# Side-chain replacements in an antibody Fv against a HicB family protein

The target was a HicB family protein from Mycobacteriaceae.

Target sequence: MSADYRYEAQWSDEDGEFVGLTTEFPSLSFLAPTPDEALAGTKSLVADVLRDMARTGEAPPVPTAGG

Starting Fv, numbered sequentially along each chain: VH: QVQLVQSGAEVKKPGSSVKVSCKASGYTFNAWILSWVRQAPGQGLEWIGGILVQKGKTNYNAKFQGRVTITVDKSTTTAYMELSSLRSEDTAVYFCARDAGIEDEGALFVWGQGTTVTVSS VL: DIQMTQSPSSLSASVGDRVTITCKASQSINKYLAWYQQKPGKAPKFLIYAADKLKSGVPDRFSGSGSGTDFTLTISSLQPEDFATYFCQQYDSSPLTFGQGTKLEIK

All structures were predicted, and the binding outcomes were computed from them rather than measured.

## 1. VH Thr28Arg and Glu103Asn

VH Thr28 lay against target Asp48 and hydrogen-bonded to Asp52 through both backbone and side chain, while VH Glu103 rested on target Pro26. The variant was expected to be a much weaker binder, so the starting design remained the parent sequence. No reliable binding arrangement emerged. Arginine might have complemented the nearby aspartates, but possibly could not substitute for threonine's short hydroxyl-bearing side chain.

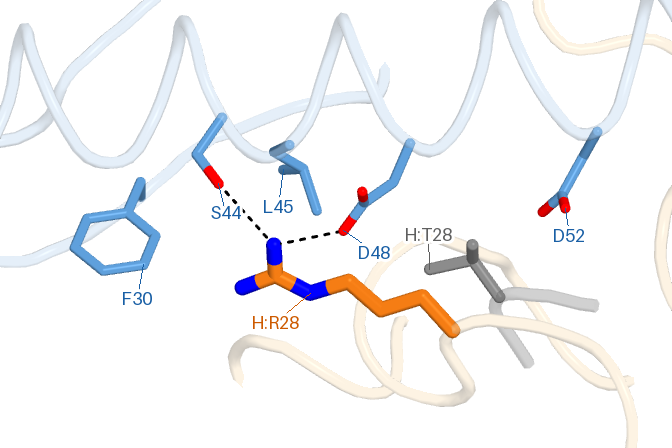
VH Thr28Arg near target Asp48 and Asp52, with the old side chain gray, the new one orange and target residues blue. Here and below, any dashes link polar atoms that lie close in one sampled model; the description keeps to bonds found in a majority of the models.

## 2. VH Arg98Tyr and Glu103Thr

VH Arg98 formed a salt bridge with target Glu58, and VH Glu103 contacted target Pro26. Much weaker binding was expected of this pair, which was dropped. The new contacts were uncertain, but tyrosine lacks the charge needed for the salt bridge, a plausible contributor to the loss.

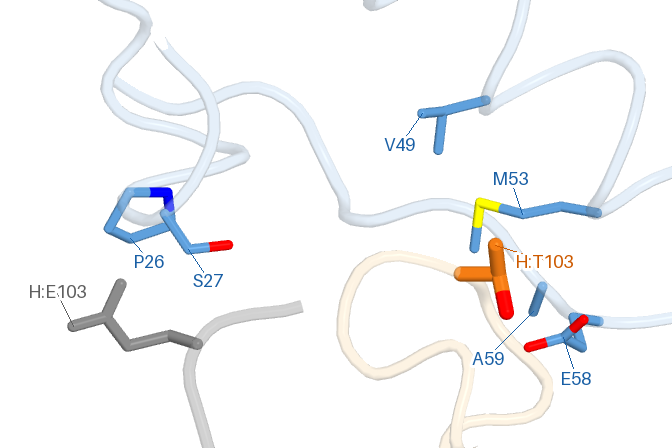
VH Glu103Thr, overlaid on the parent pose, near target Pro26 and Ser27.

## 3. VH Ala31Trp and Trp32Asp

VH Ala31 only grazed target Leu28, Leu45 and Val49. VH Trp32 covered target Val49, Asp52, Met53 and Glu58 and hydrogen-bonded to Asp52. The variant, expected to be a far weaker binder, was discarded. It could not be placed reliably. Aspartate probably suited this hydrophobic and acidic patch poorly, although added bulk at VH position 31 may also have mattered.

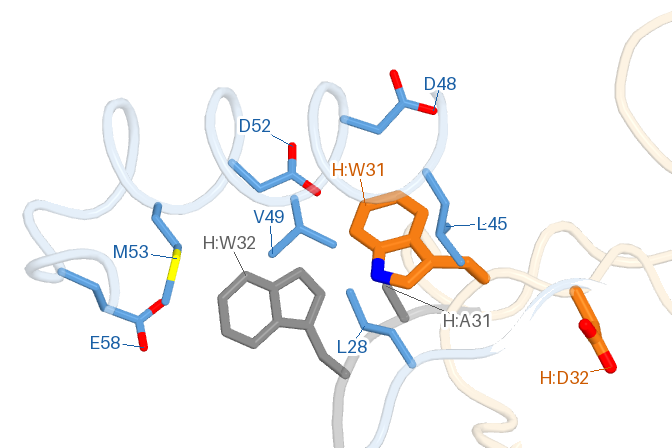
VH Ala31Trp and Trp32Asp near target Leu45, Val49, Asp52 and Met53.

## 4. VH Thr28Ser and Ala100Val

VH Thr28 engaged target Asp48 and Asp52, whereas VH Ala100 had little contact with target Glu58. These replacements were expected to give a weaker binder and were not kept. The interface was poorly defined. Serine preserved the hydroxyl, so the missing methyl group or crowding by valine may have been responsible.

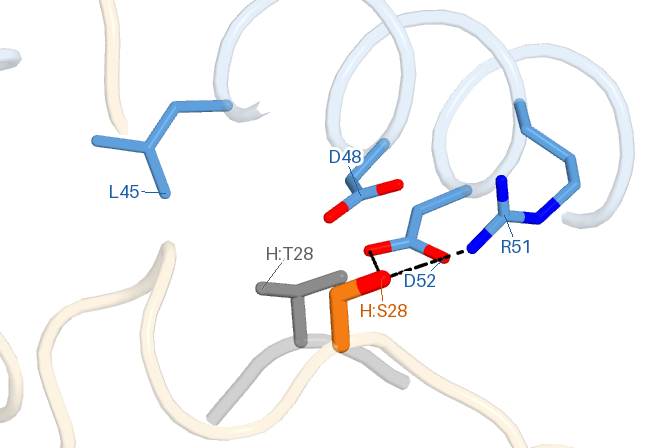
VH Thr28Ser beside target Asp48, Arg51 and Asp52.

## 5. VH Gly26Thr and Glu103Asp

VH Gly26 brushed target Arg55, and VH Glu103 sat against target Pro26. The parent sequence was retained because the variant was expected to be a much weaker binder. No dependable contacts were available to explain this. Threonine may have disfavored a loop shape open to glycine, while aspartate kept glutamate's charge but shortened its reach.

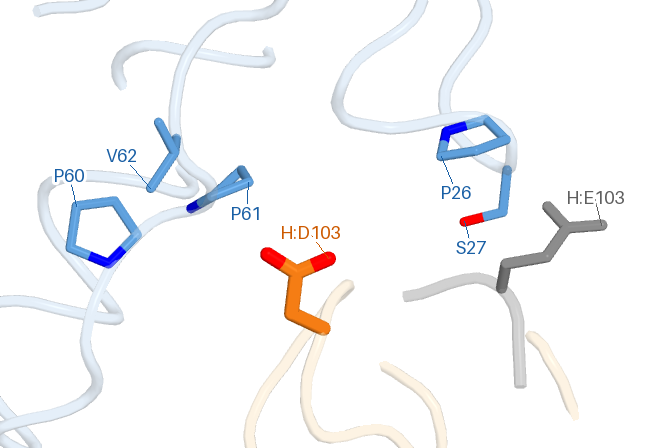
VH Glu103Asp, overlaid on the parent pose, near target Pro26, Pro61 and Val62.

## 6. VH Leu52Tyr and Phe109Asn

VH Leu52 scarcely reached target Ser27, while VH Phe109 leaned on target Thr56 and Glu58. A weaker binder was expected, and neither replacement was adopted. The variant's position on the target was uncertain. Exchanging an aromatic ring for a small polar amide may have cost packing, though that change was not tested alone.

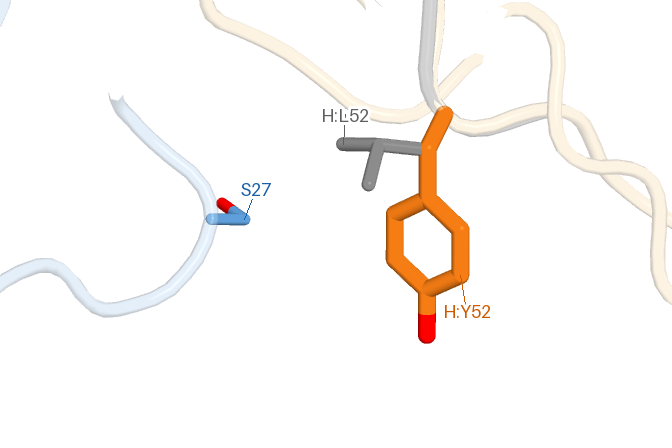
VH Leu52Tyr, overlaid on the parent pose, beside target Ser27.

## 7. VH Tyr27Met and Glu103His

VH Tyr27 lightly touched target Asp52, and VH Glu103 met target Pro26. This variant was expected to be a far weaker binder and was set aside. Its modelled complex was unreliable, leaving the cause open. One possibility was that the tyrosine ring supported the loop carrying VH Thr28 and Trp32.

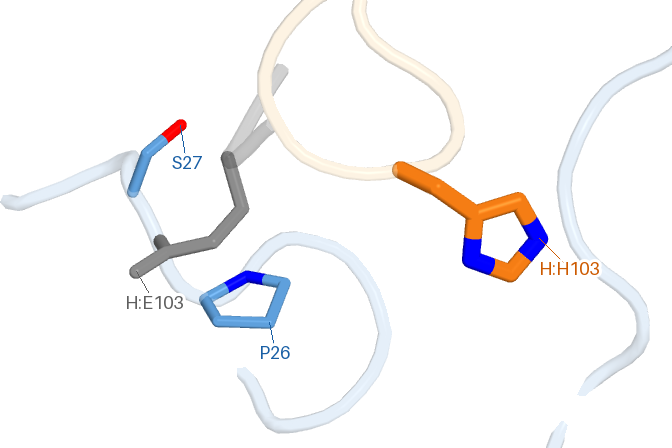
VH Glu103His, overlaid on the parent pose, near target Pro26 and Ser27.

## 8. VL Lys55His

VL Lys55, in CDR-L2, made only marginal contact with target Thr56. The variant was expected to be a stronger binder and became the parent sequence.

The histidine had no consistent target contact. Elsewhere, VH Ile102 gained packing against target Met53, and VH Gln54 lost its packing against target Ser29. The benefit may therefore have been indirect, with removal of a long, charged side chain letting the Fv settle differently.

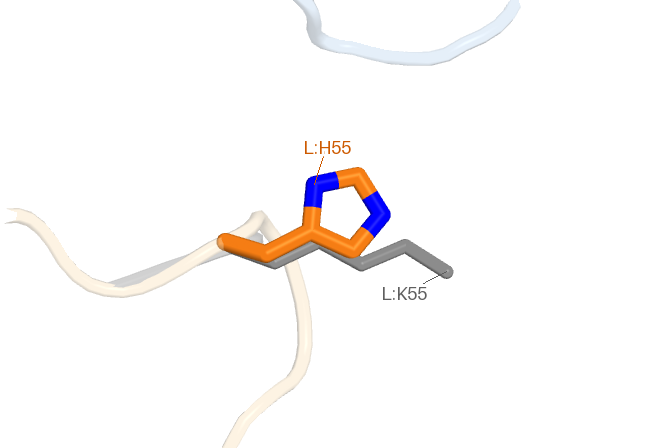
VL Lys55His, with the earlier binder overlaid on the new pose and no target residue close enough to draw.

## 9. VH Ile33Thr and Phe109Val

VH Ile33, in CDR-H1, had no persistent target contact, while VH Phe109, in CDR-H3, lay against target Thr56 and Glu58. Together the replacements were expected to make a stronger binder, and both were carried forward.

VH Thr33 likewise lacked steady contact, and VH Val109 retained only target Glu58. However, target Arg55 gained packing from VH Val2 and a hydrogen bond from the VH Gly26 backbone, and VH Trp32 gained packing against target Glu58. Smaller side chains may have allowed a closer approach to the target helix, but neither replacement could be credited alone.

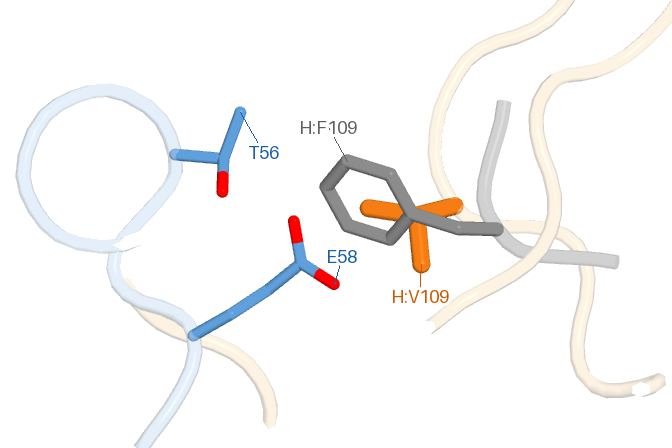
VH Phe109Val beside target Thr56 and Glu58.

## 10. VH Thr28Asn and Ile102Leu

VH Thr28 contacted target Asp48 and Asp52, and VH Ile102 nestled against target Phe25, Met53 and Pro61. Expected to be a much weaker binder, the variant was not retained.

VH Asn28 packed against and hydrogen-bonded to target Asp48, but kept only its backbone bond to Asp52. VH Leu102 reached only target Phe25, and VH Trp32 lost packing against target Glu58. The new hydrogen bond apparently did not offset these losses.

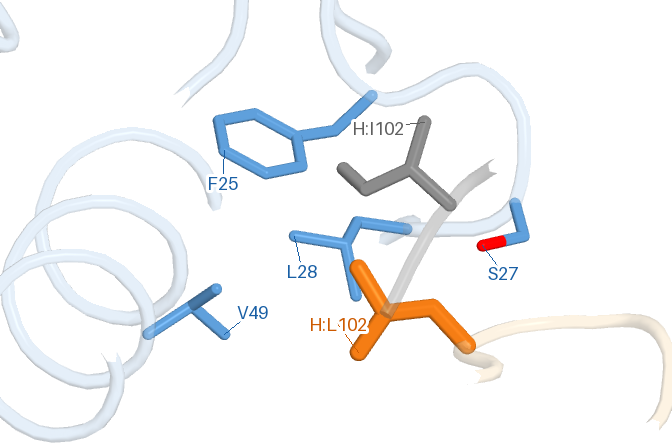
VH Ile102Leu near target Phe25 and Val49, with the earlier binder overlaid on the new pose.

## 11. VH Trp32Phe

VH Trp32 spanned target Val49, Asp52, Met53 and Glu58 and donated a hydrogen bond to Asp52. This replacement alone was expected to produce a far weaker binder, and tryptophan stayed. No trustworthy pose was obtained. Phenylalanine is smaller and lacks the indole NH, suggesting that the site needed more than an aromatic ring.

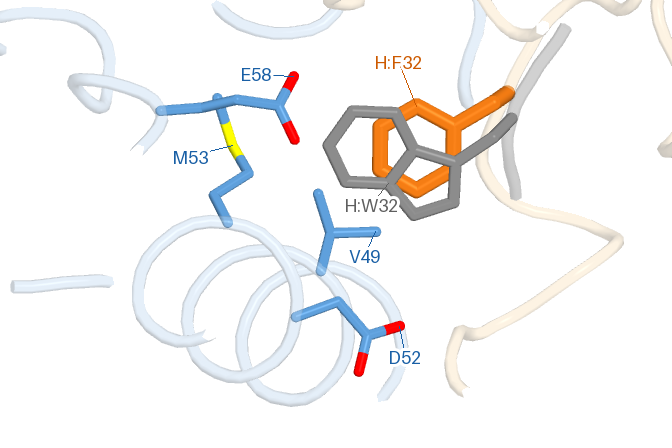
VH Trp32Phe with target Val49, Asp52, Met53 and Glu58.

## 12. VH Thr28Lys and Val109Lys

VH Thr28 met target Asp48 and Asp52, and VH Val109 touched target Glu58. A much weaker binder was expected, leaving the parent sequence unchanged. Neither lysine could be located with confidence. As with the earlier arginine at VH position 28, opposite charge seemed a poor substitute for a compact fit.

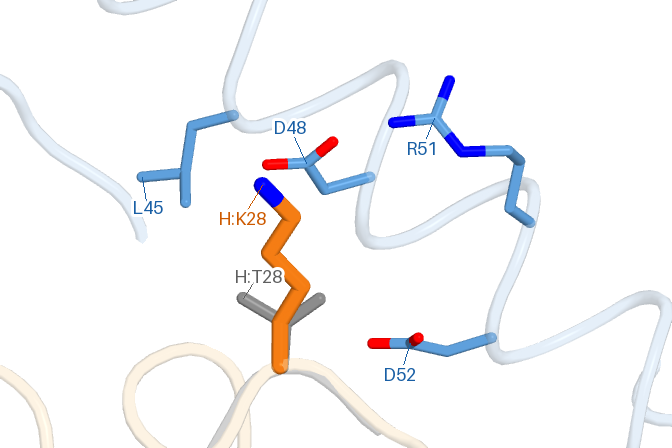
VH Thr28Lys, overlaid on the parent pose, near target Asp48 and Asp52.

## 13. VH Leu52Tyr and VL Ser56His

VH Leu52 skimmed target Ser27, and VL Ser56 rested on target Gly57. The variant was expected to bind about as well as the parent sequence, which was kept.

VH Tyr52 packed against target Ser27 and hydrogen-bonded to its backbone, while VL His56 maintained the Gly57 contact. Packing was lost between VH Val2 and target Arg55, and between VH Trp32 and target Glu58, perhaps cancelling the gains. Tolerance of tyrosine here pointed tentatively to VH Phe109Asn as the liability in variant 6.

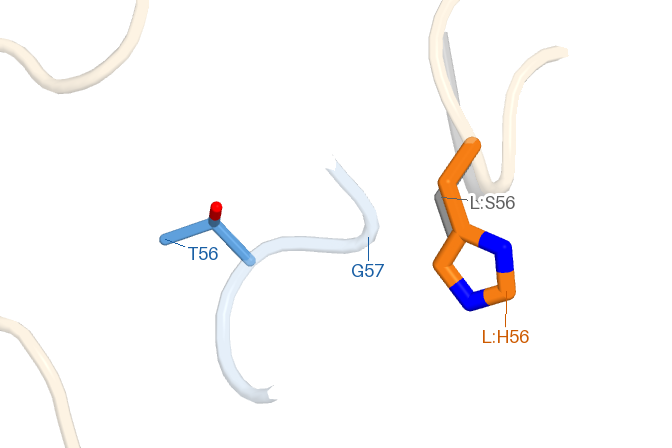
VL Ser56His beside target Thr56 and Gly57.

## 14. VH Gln54Leu and Ile102Pro

VH Gln54 hydrogen-bonded to the backbone of target Ser29, and VH Ile102 contacted target Phe25, Met53 and Pro61. This pair was expected to yield a stronger binder and entered the parent sequence.

VH Leu54 traded the hydrogen bond for packing against target Leu28 and Ser29, while VH Pro102 kept isoleucine's partners. The VH Gly101 backbone gained a hydrogen bond to target Glu58, and VH Glu103 gained packing against target Pro61. VH Val2 and Trp32 lost their respective packing against target Arg55 and Glu58. Leucine may have suited its nonpolar neighbor, and proline may have stiffened CDR-H3 favorably, but their effects were not separated.

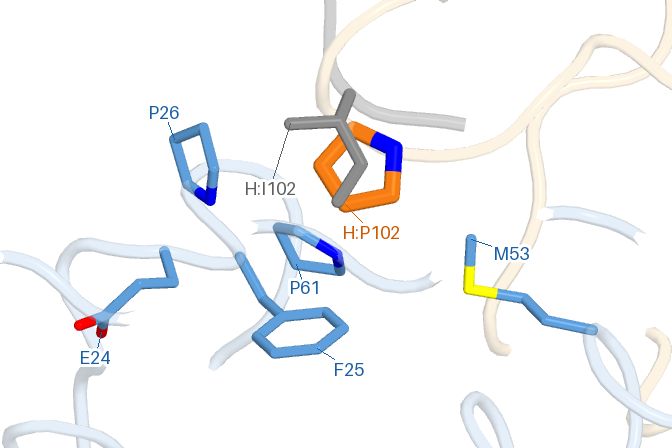
VH Ile102Pro among target Phe25, Pro26, Met53 and Pro61.

## 15. VH Glu103Pro

VH Glu103 now lay against target Pro61 and hydrogen-bonded to the backbone of Val62. Expected binding was essentially unchanged, and the replacement was not adopted. VH Pro103 kept the Pro61 contact without the hydrogen bond, while VH Pro102 lost packing against target Met53 and Pro61. The contacts did not explain why these losses were tolerated.

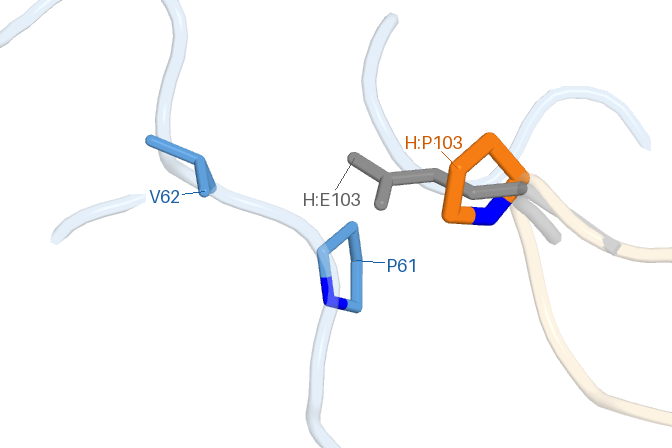
VH Glu103Pro beside target Pro61 and Val62.

## Final design and target preferences

Variant 14 was the best design and was expected to be a much stronger binder than the starting Fv. It carried VH Ile33Thr, Gln54Leu, Ile102Pro and Phe109Val, together with VL Lys55His.

Final sequence: VH: QVQLVQSGAEVKKPGSSVKVSCKASGYTFNAWTLSWVRQAPGQGLEWIGGILVLKGKTNYNAKFQGRVTITVDKSTTTAYMELSSLRSEDTAVYFCARDAGPEDEGALVVWGQGTTVTVSS VL: DIQMTQSPSSLSASVGDRVTITCKASQSINKYLAWYQQKPGKAPKFLIYAADKLHSGVPDRFSGSGSGTDFTLTISSLQPEDFATYFCQQYDSSPLTFGQGTKLEIK

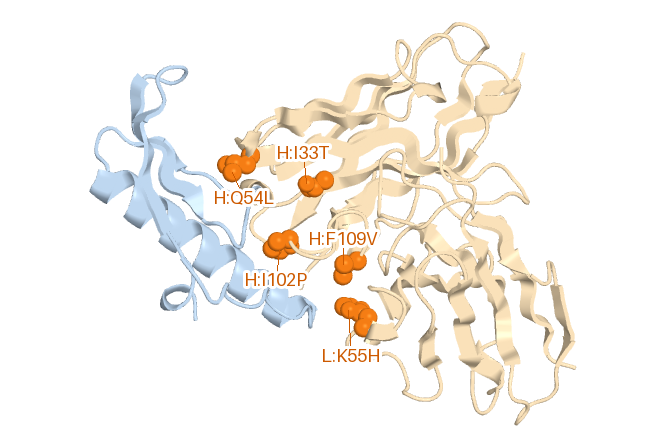
The final complex, with the target pale blue, the binder pale orange and side chains differing from the start as orange spheres.

The predictions favored holding the target helix around Asp52 with a compact hydrogen-bonding threonine at VH position 28 and a large, hydrogen-donating tryptophan at VH position 32, while VH Arg98 paired with target Glu58. Nonpolar side chains served the adjoining surfaces: VH Pro102 against target Phe25, Met53 and Pro61, and VH Leu54 against target Leu28 and Ser29. The compact VH Val109 was favored alongside Thr33. VL His55, the only individually isolated gain, hydrogen-bonded to the backbone of target Thr56 in the final model.

The predictions most directly disfavored replacing VH Trp32, even with phenylalanine. Paired replacements also argued against changing VH Thr28, removing the charge of VH Arg98, or placing leucine at VH position 102 or asparagine or lysine at VH position 109. VH position 103 tolerated proline, so its share in the earlier losses remained unresolved. Overall, the models favored close fit and well-placed hydrogen bonds over adding positive charge opposite this acidic surface.